A tryptophan on a loop, with helices close by, is the most distinctive residue of this site on a C_GCAxxG_C_C family protein from Candidatus Avoscillospira. The binder was a 115-residue nanobody. All structures and effects on binding described here were computed, not measured.

Target sequence, possibly one domain of the protein: MDSQEKATQLHDAGWNCCQAVLGSCCKRFEMRPEQAFHLGAFFGAGMRCGSVCGAVTGALMALGLAYGDENNRSSRKSHAFLKAFEAEFGHVDCKDLVAPAGMSKKAMCPKYIQFAAKYLEDEFR

Starting nanobody: QVQLVESGGGLVQAGGSLRLSCAASGFTSTVFFMAWYRQAPGKEREWVAAINSDEATRKYADSVKGRFTISRDNAKNTVYLQMNSLKPEDTAVYYCYVMDFDDYWGQGTQVTVSA

Numbering runs sequentially along each chain, not by an antibody scheme. Every mutation was in the nanobody, and each trial was compared with the parent, the best design up to that point.

## Trial 1: Position 33

Phe33Leu replaced a CDR1 ring that rested against the target's Ala13 and Trp15. It was predicted to be very harmful. The variant could not be placed reliably on the target, so its contacts were unknown, but a shorter, branched side chain may have fitted poorly beside the tryptophan.

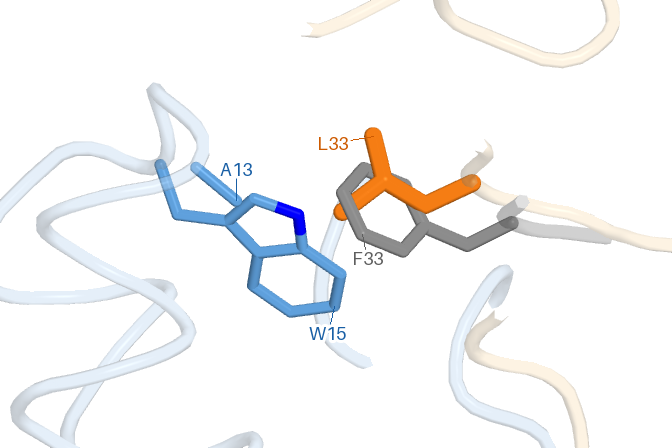
Phe33Leu near Ala13 and Trp15, with the old side chain gray, the new one orange and target residues blue. Each close-up shows one of several predicted models, with close polar atoms joined by dashes; the text follows the consensus of the predictions, so the two can differ.

## Trial 2: Positions 32, 102 and 103

Phe32Lys removed a ring lying against target Pro33, Glu34 and Phe37, while Asp102Glu and Asp103Trp altered CDR3 salt bridges to target Lys27 and Lys6, respectively. The combination was predicted to be severely harmful. No trustworthy complex emerged. Putting a charge against proline and phenylalanine was one plausible cost.

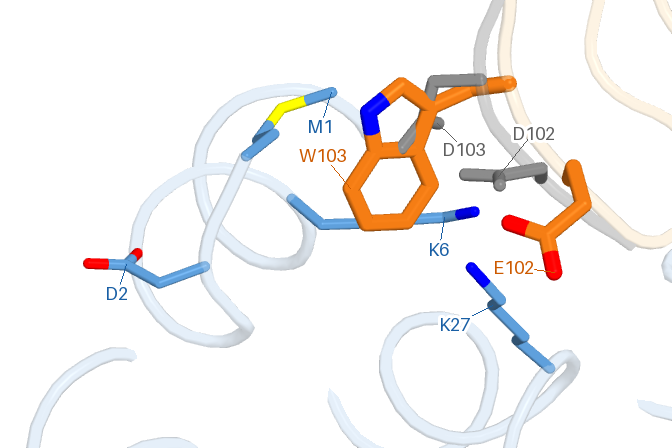
Asp103Trp and Asp102Glu, overlaid on the parent's pose, near target Met1, Asp2, Lys6 and Lys27.

## Trial 3: Positions 29, 99 and 101

Ser29Arg changed a CDR1 residue that grazed target Arg32. In CDR3, Met99Phe replaced a side chain nestled among target Lys6, Leu10, Trp15, Cys26 and Pro33, and Phe101Tyr a ring lying along Glu30, Met31 and Arg32. Together they were predicted to be helpful, and all three entered the parent.

Arg29 formed a salt bridge with target Glu34, despite approaching the like-charged Arg32. Phe99 kept the methionine's partners and added Gly23. Tyr101 also reached target Cys26 and Pro33, with a main-chain hydrogen bond to Lys27, and the binder's Phe32 gained Trp15. Better filling of a largely nonpolar pocket was a likely contribution, though no mutation was isolated.

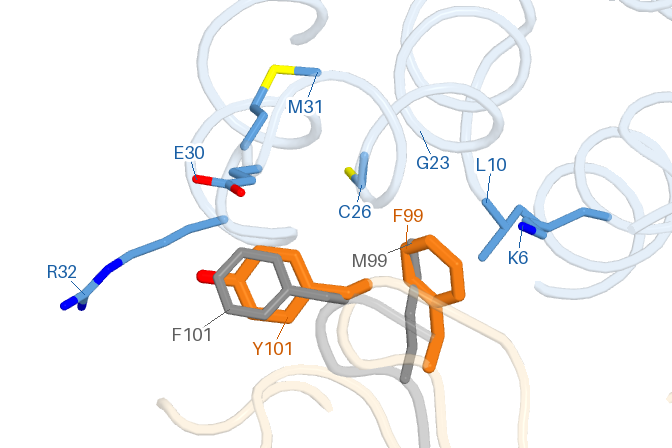
Met99Phe and Phe101Tyr among target Lys6, Leu10, Gly23, Cys26, Glu30, Met31 and Arg32.

## Trial 4: Positions 33, 50 and 101

Phe33Val shortened the side chain facing target Ala13 and Trp15, Ala50Thr enlarged a CDR2 residue just brushing Ala13, and Tyr101Asn removed the ring spanning Cys26 and Glu30 through Pro33. The set was predicted to be very harmful, and no dependable binding geometry was found. Losing two large nonpolar surfaces at once may have been responsible.

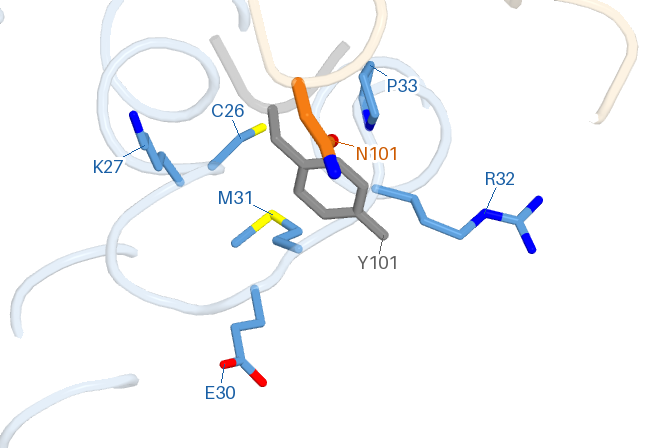
Tyr101Asn beside target Cys26, Lys27 and Glu30 through Pro33.

## Trial 5: Position 99

Phe99Tyr added a hydroxyl to the ring surrounded by target Lys6, Leu10, Trp15, Gly23, Cys26 and Pro33. This single mutation was predicted to be harmful. Tyr99 hydrogen-bonded to the Gly23 backbone, but both it and the binder's Phe32 lost Trp15. The new bond apparently did not repay the disturbed packing and the cost of taking a hydroxyl out of water.

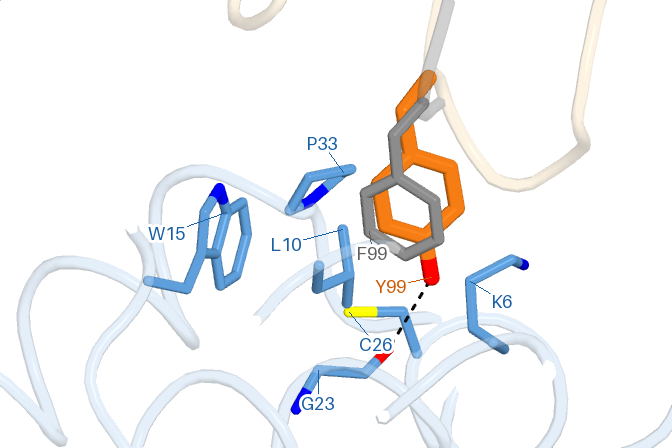
Phe99Tyr among target Lys6, Leu10, Trp15, Gly23, Cys26 and Pro33.

## Trial 6: Positions 29, 97 and 101

Arg29Gly removed the salt bridge to target Glu34, Tyr97Phe altered a CDR3 ring skimming Gln9 and Leu10, and Tyr101Asn again replaced the ring over Glu30 through Pro33. The prediction was that these were jointly harmful. Phe97 settled against Gln9, but Gly29 had no lasting contact, and Asn101 made only glancing ones, without the backbone bond to Lys27. The reduced coverage at 101 was a reasonable suspect.

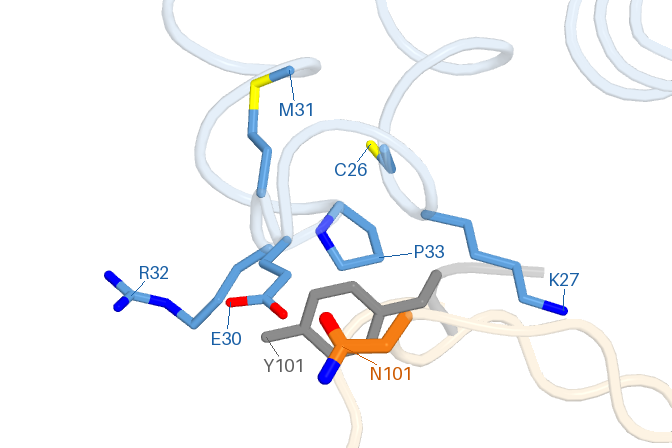
Tyr101Asn near target Cys26, Lys27, Glu30, Met31, Arg32 and Pro33.

## Trial 7: Positions 30 and 103

Thr30His changed a CDR1 residue with no consistent partner, and Asp103Ser one that by now only grazed target Met1, Lys6 and Gln9. The pair was predicted to be helpful and was carried forward. His30 remained out of steady contact, whereas Ser103 hydrogen-bonded to Gln9. Target Lys27 gained packing from Tyr101 and lost it from Asp102. A small neutral donor probably suited this spot better than an underused charge, although an indirect effect of His30 could not be excluded.

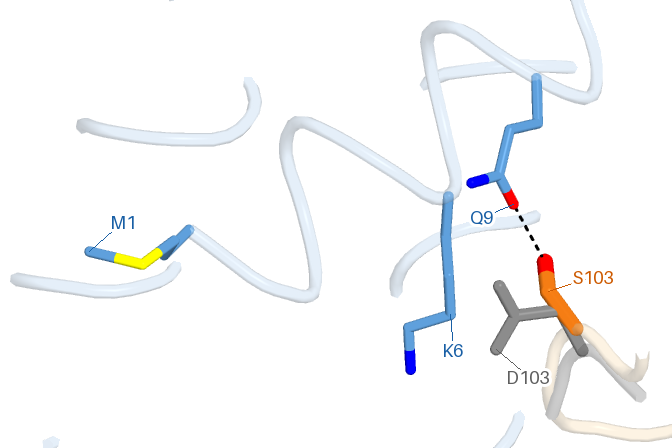
Asp103Ser near target Met1, Lys6 and Gln9.

## Trial 8: Positions 99, 102 and 103

Phe99Met replaced the ring touching target Leu10, Trp15, Cys26 and Pro33. Asp102Glu lengthened an acid bridging Lys6 and Lys27, and Ser103Leu removed the hydroxyl bonded to Gln9. This was predicted to be strongly harmful. Glu102 kept both salt bridges and Leu103 lay against Met1, Lys6 and Gln9, but Met99 missed Trp15 and Tyr101 lost target Pro33. Looser central packing and the missing hydrogen bond may both have counted.

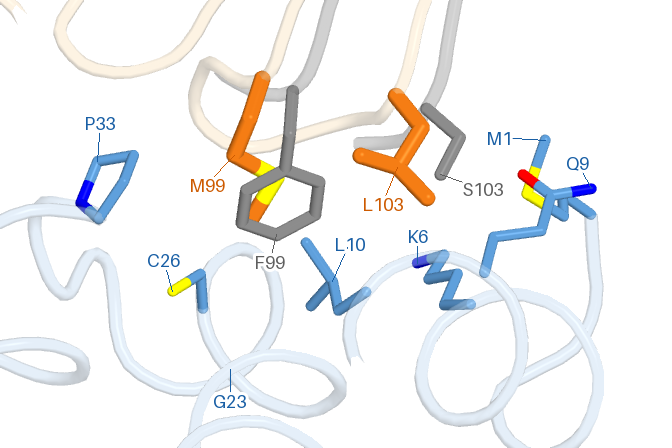
Phe99Met and Ser103Leu near target Met1, Lys6, Gln9, Leu10, Gly23, Cys26 and Pro33.

## Trial 9: Positions 32, 50 and 102

Phe32His altered the ring against target Trp15, Pro33, Glu34 and Phe37, Ala50Glu put a charge at the light contact with Ala13, and Asp102Ser removed the acid paired with Lys6 and Lys27. The three were predicted to be very harmful, leaving the docking uncertain. Lost salt bridges and added polarity beside nonpolar residues were both possible causes.

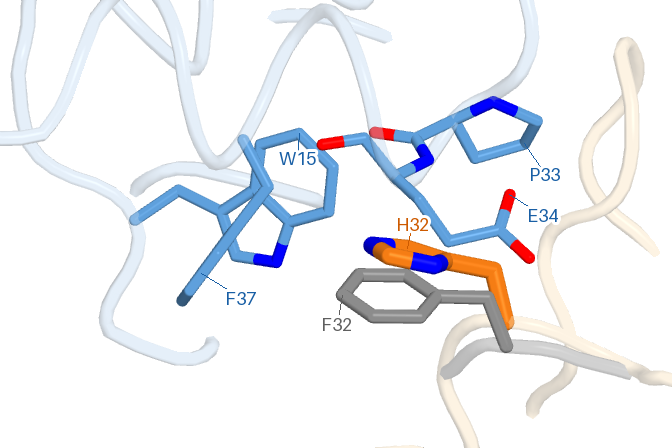
Phe32His, superimposed on the parent's pose, near target Trp15, Pro33, Glu34 and Phe37.

## Trial 10: Positions 32, 58 and 97

Phe32Trp enlarged the ring beside target Trp15, Pro33, Glu34 and Phe37. Arg58Tyr changed a CDR2 residue without a steady partner, and Tyr97Ser removed a ring resting on target Gln9. The predicted effect was harmful. Trp32 retained the same neighbors, Tyr58 found none, and Ser97 exchanged packing for a hydrogen bond to Gln9. These contacts did not clearly explain the decline.

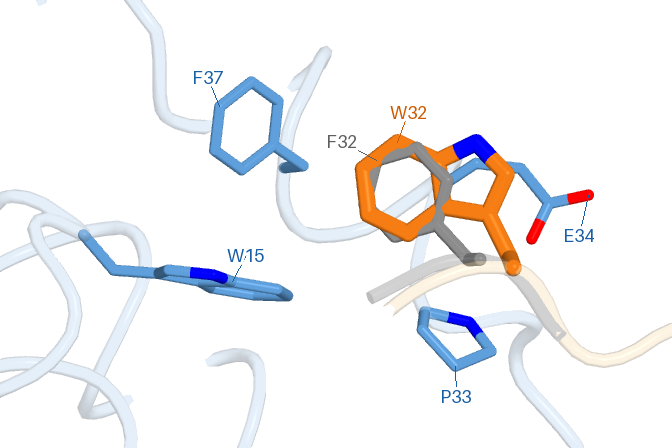
Phe32Trp against target Trp15, Pro33, Glu34 and Phe37.

## Trial 11: Positions 32 and 97

Phe32Tyr added a hydroxyl to the ring contacting target Trp15, Pro33, Glu34 and Phe37, while Tyr97Val shortened the residue against Gln9. The pair was predicted to be highly harmful. Tyr32 kept only Glu34, and Val97 lost steady contact. The binder's Phe33 left Ala13 for target Pro33, Glu34 and Phe37, Phe99 lost Trp15, and Lys59 lost its hydrogen bond to the target's Gly14 backbone. Such widespread changes suggested that the interface had shifted.

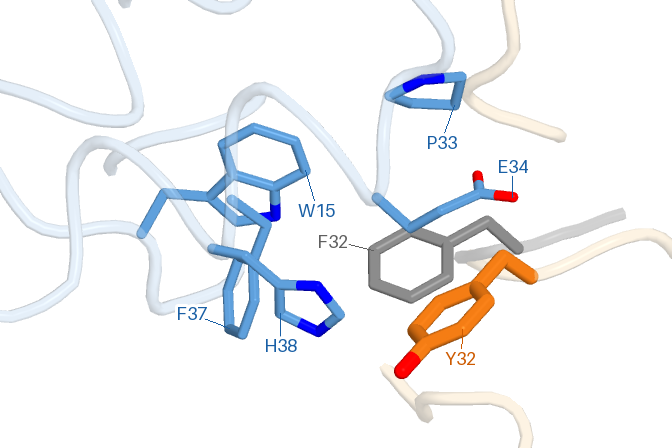
Phe32Tyr near target Trp15, Pro33, Glu34, Phe37 and His38.

## Trial 12: Positions 32, 50 and 103

Phe32His revisited the ring beside target Trp15, Pro33, Glu34 and Phe37, now with Ala50Val at the faint Ala13 contact and Ser103Thr at the hydrogen bond to Gln9. This too was predicted to be very harmful. His32 hydrogen-bonded to Glu34 but lost Trp15 and Phe37, and Thr103 only brushed Lys6 and Gln9. Val50's closer contact with Ala13 apparently could not offset those losses.

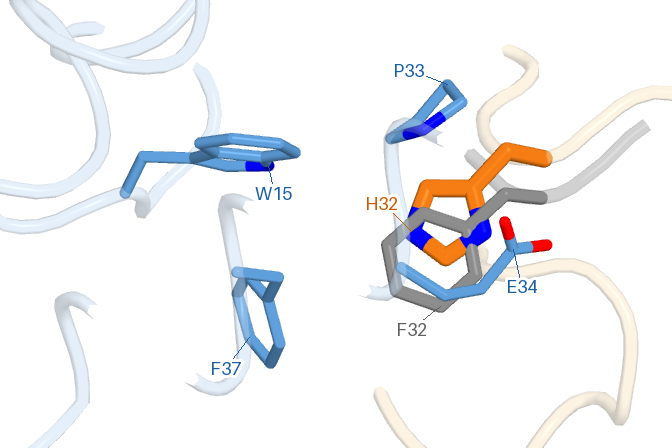
Phe32His beside target Trp15, Pro33, Glu34 and Phe37.

## Trial 13: Position 101

Tyr101Phe removed the hydroxyl from the ring covering target Cys26, Lys27 and Glu30 through Pro33. It was predicted to be harmless, with no clear gain, and the parent kept tyrosine. Phe101 retained all those partners and made the main-chain bond to Lys27, implying that the hydroxyl contributed little.

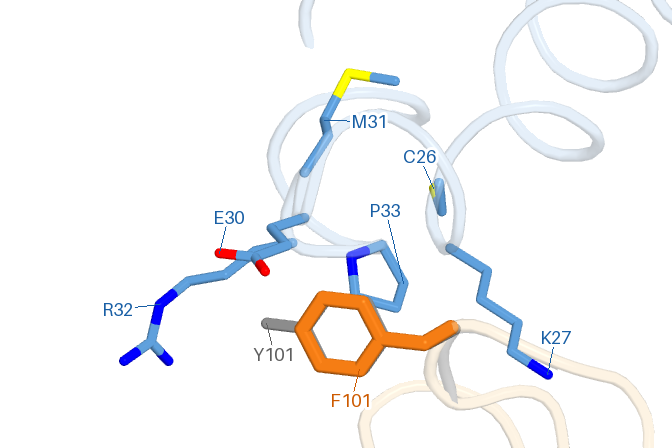
Tyr101Phe along target Cys26, Lys27 and Glu30 through Pro33.

## Trial 14: Positions 33, 99 and 101

Phe33Leu, Phe99Met and Tyr101Leu replaced three rings: the first touching target Ala13 and Trp15, the second in the pocket by Leu10 and Trp15, and the third over Cys26, Lys27 and Glu30 through Pro33. Collectively they were predicted to be harmful. Leu33 lost Ala13, Met99 lost Trp15, and Leu101 reached only Lys27 and Glu30. Hydrophobicity alone seemed insufficient when the side chains covered less surface.

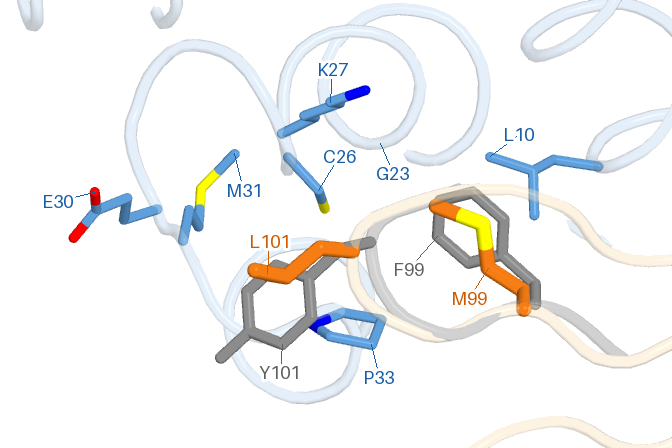
Tyr101Leu and Phe99Met near target Leu10, Gly23, Cys26, Lys27, Glu30, Met31 and Pro33.

## Trial 15: Positions 29 and 50

Arg29Tyr replaced the residue that lay against target Arg32 and paired with Glu34, and Ala50Leu added bulk at the slight contact with Ala13. The result was predicted to be very harmful. Tyr29 held no contact, Leu50 merely grazed Ala13 and Gly14, and the binder's Lys59 lost its bond to Gly14. The leucine may have pushed this edge of the interface apart.

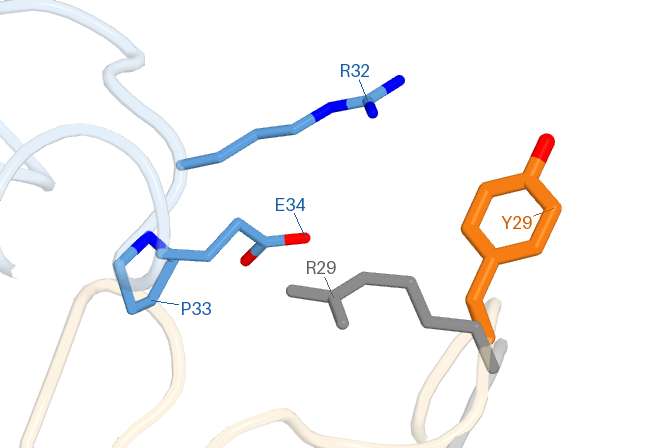
Arg29Tyr near target Arg32, Pro33 and Glu34.

## Trial 16: Position 29

Arg29Thr, on its own, replaced the arginine beside target Arg32 and Glu34. It was predicted to be harmless but no improvement, so arginine stayed. Thr29 had no persistent partner. The salt bridge thus seemed worth little, perhaps because repulsion from Arg32 offset it, which cast more suspicion on Leu50 in the previous trial.

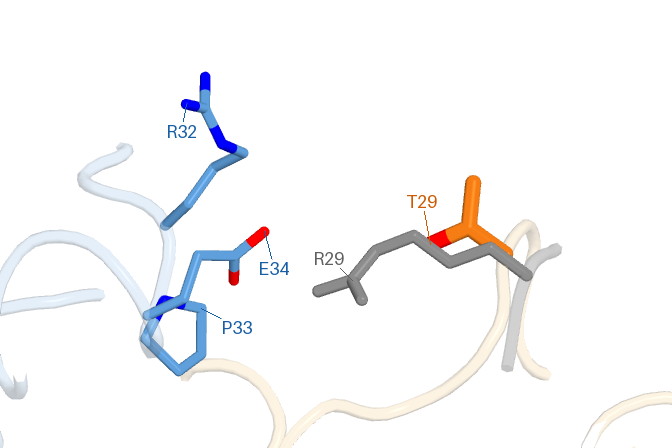
Arg29Thr near target Arg32, Pro33 and Glu34.

## Trial 17: Position 33

Phe33Met put a flexible chain in place of the ring against target Ala13 and Trp15. The mutation was predicted to be helpful and joined the parent. Met33 kept both partners. Elsewhere, Tyr97 gained a hydrogen bond to target Gln9, Tyr101 regained its backbone bond to Lys27, and Asp102 again lay against that lysine. Long and unbranched, methionine may have offered the reach that leucine and valine lacked while letting the binder settle more easily than a rigid ring did.

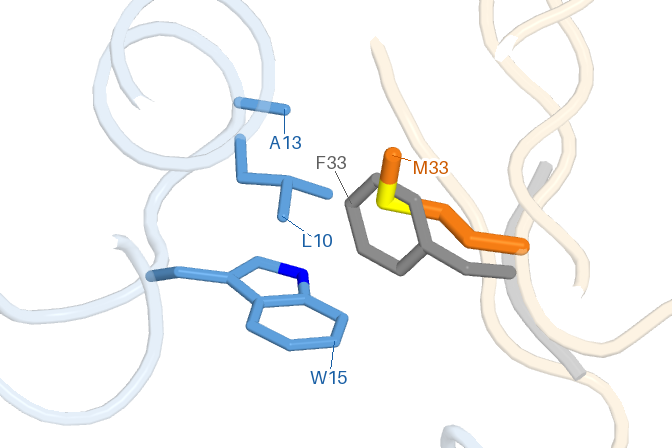
Phe33Met beside target Leu10, Ala13 and Trp15.

## Trial 18: Position 57

Thr57Tyr enlarged a CDR2 residue that had no regular contact with the target. It was predicted to be harmless, without clear benefit, and was not kept. Tyr57 hydrogen-bonded to the target's Gly14 backbone and touched Phe37. Why these added contacts brought no gain was unclear.

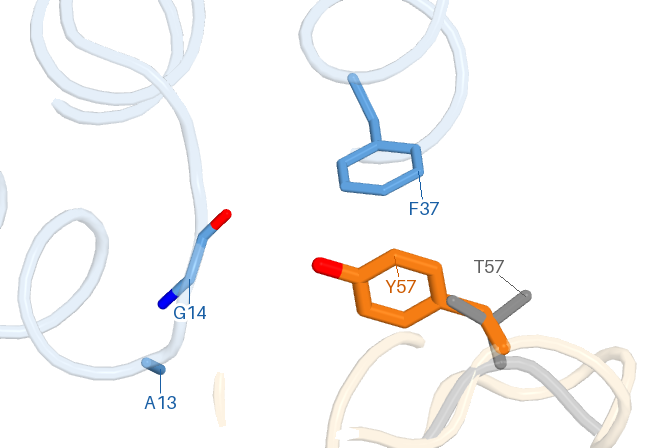
Thr57Tyr near target Ala13, Gly14 and Phe37.

## What the target wants

The best design came from trial 17 and carried Ser29Arg, Thr30His, Phe33Met, Met99Phe, Phe101Tyr and Asp103Ser. It was predicted to be a large improvement on the start, with a confidently modelled interface.

Final nanobody: QVQLVESGGGLVQAGGSLRLSCAASGFTRHVFMMAWYRQAPGKEREWVAAINSDEATRKYADSVKGRFTISRDNAKNTVYLQMNSLKPEDTAVYYCYVFDYDSYWGQGTQVTVSA

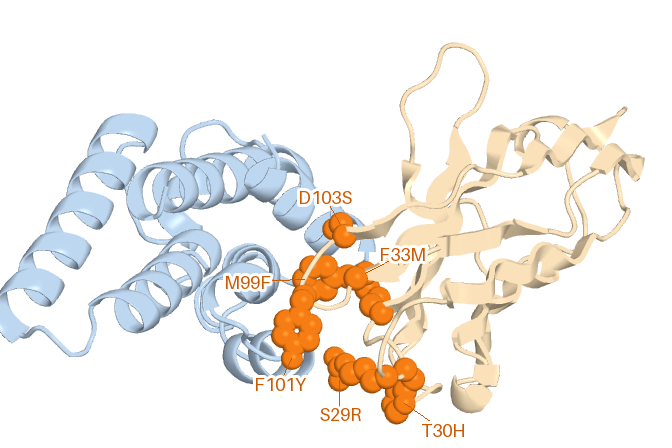
The whole final complex, with the target pale blue, the binder pale orange and side chains that differ from the start as orange spheres.

The predictions favored nonpolar side chains around the target's Trp15: phenylalanine at binder position 32, methionine at 33, and phenylalanine at 99, in the pocket lined by target Leu10, Gly23, Cys26 and Pro33. At 101 they favored an aromatic ring, either tyrosine or phenylalanine, across target Glu30 through Pro33.

Around this core, the best model had Asp102 bridging target Lys6 and Lys27, Tyr97 and Ser103 hydrogen-bonded to Gln9, and Lys59 bonded to the Gly14 backbone. The framework's Tyr37 and Trp105 also met Gln9, and Trp47 covered target Asp12 and Ala13. None of these was tested singly. Positions 29 and 57 each tolerated a substitution with little predicted effect.

The clearest things to avoid were leucine at 33 and a hydroxyl on the ring at 99. The predictions also disfavored replacing Phe32, enlarging Ala50 and removing the rings at 97 or 101, though that evidence came only from combined mutations.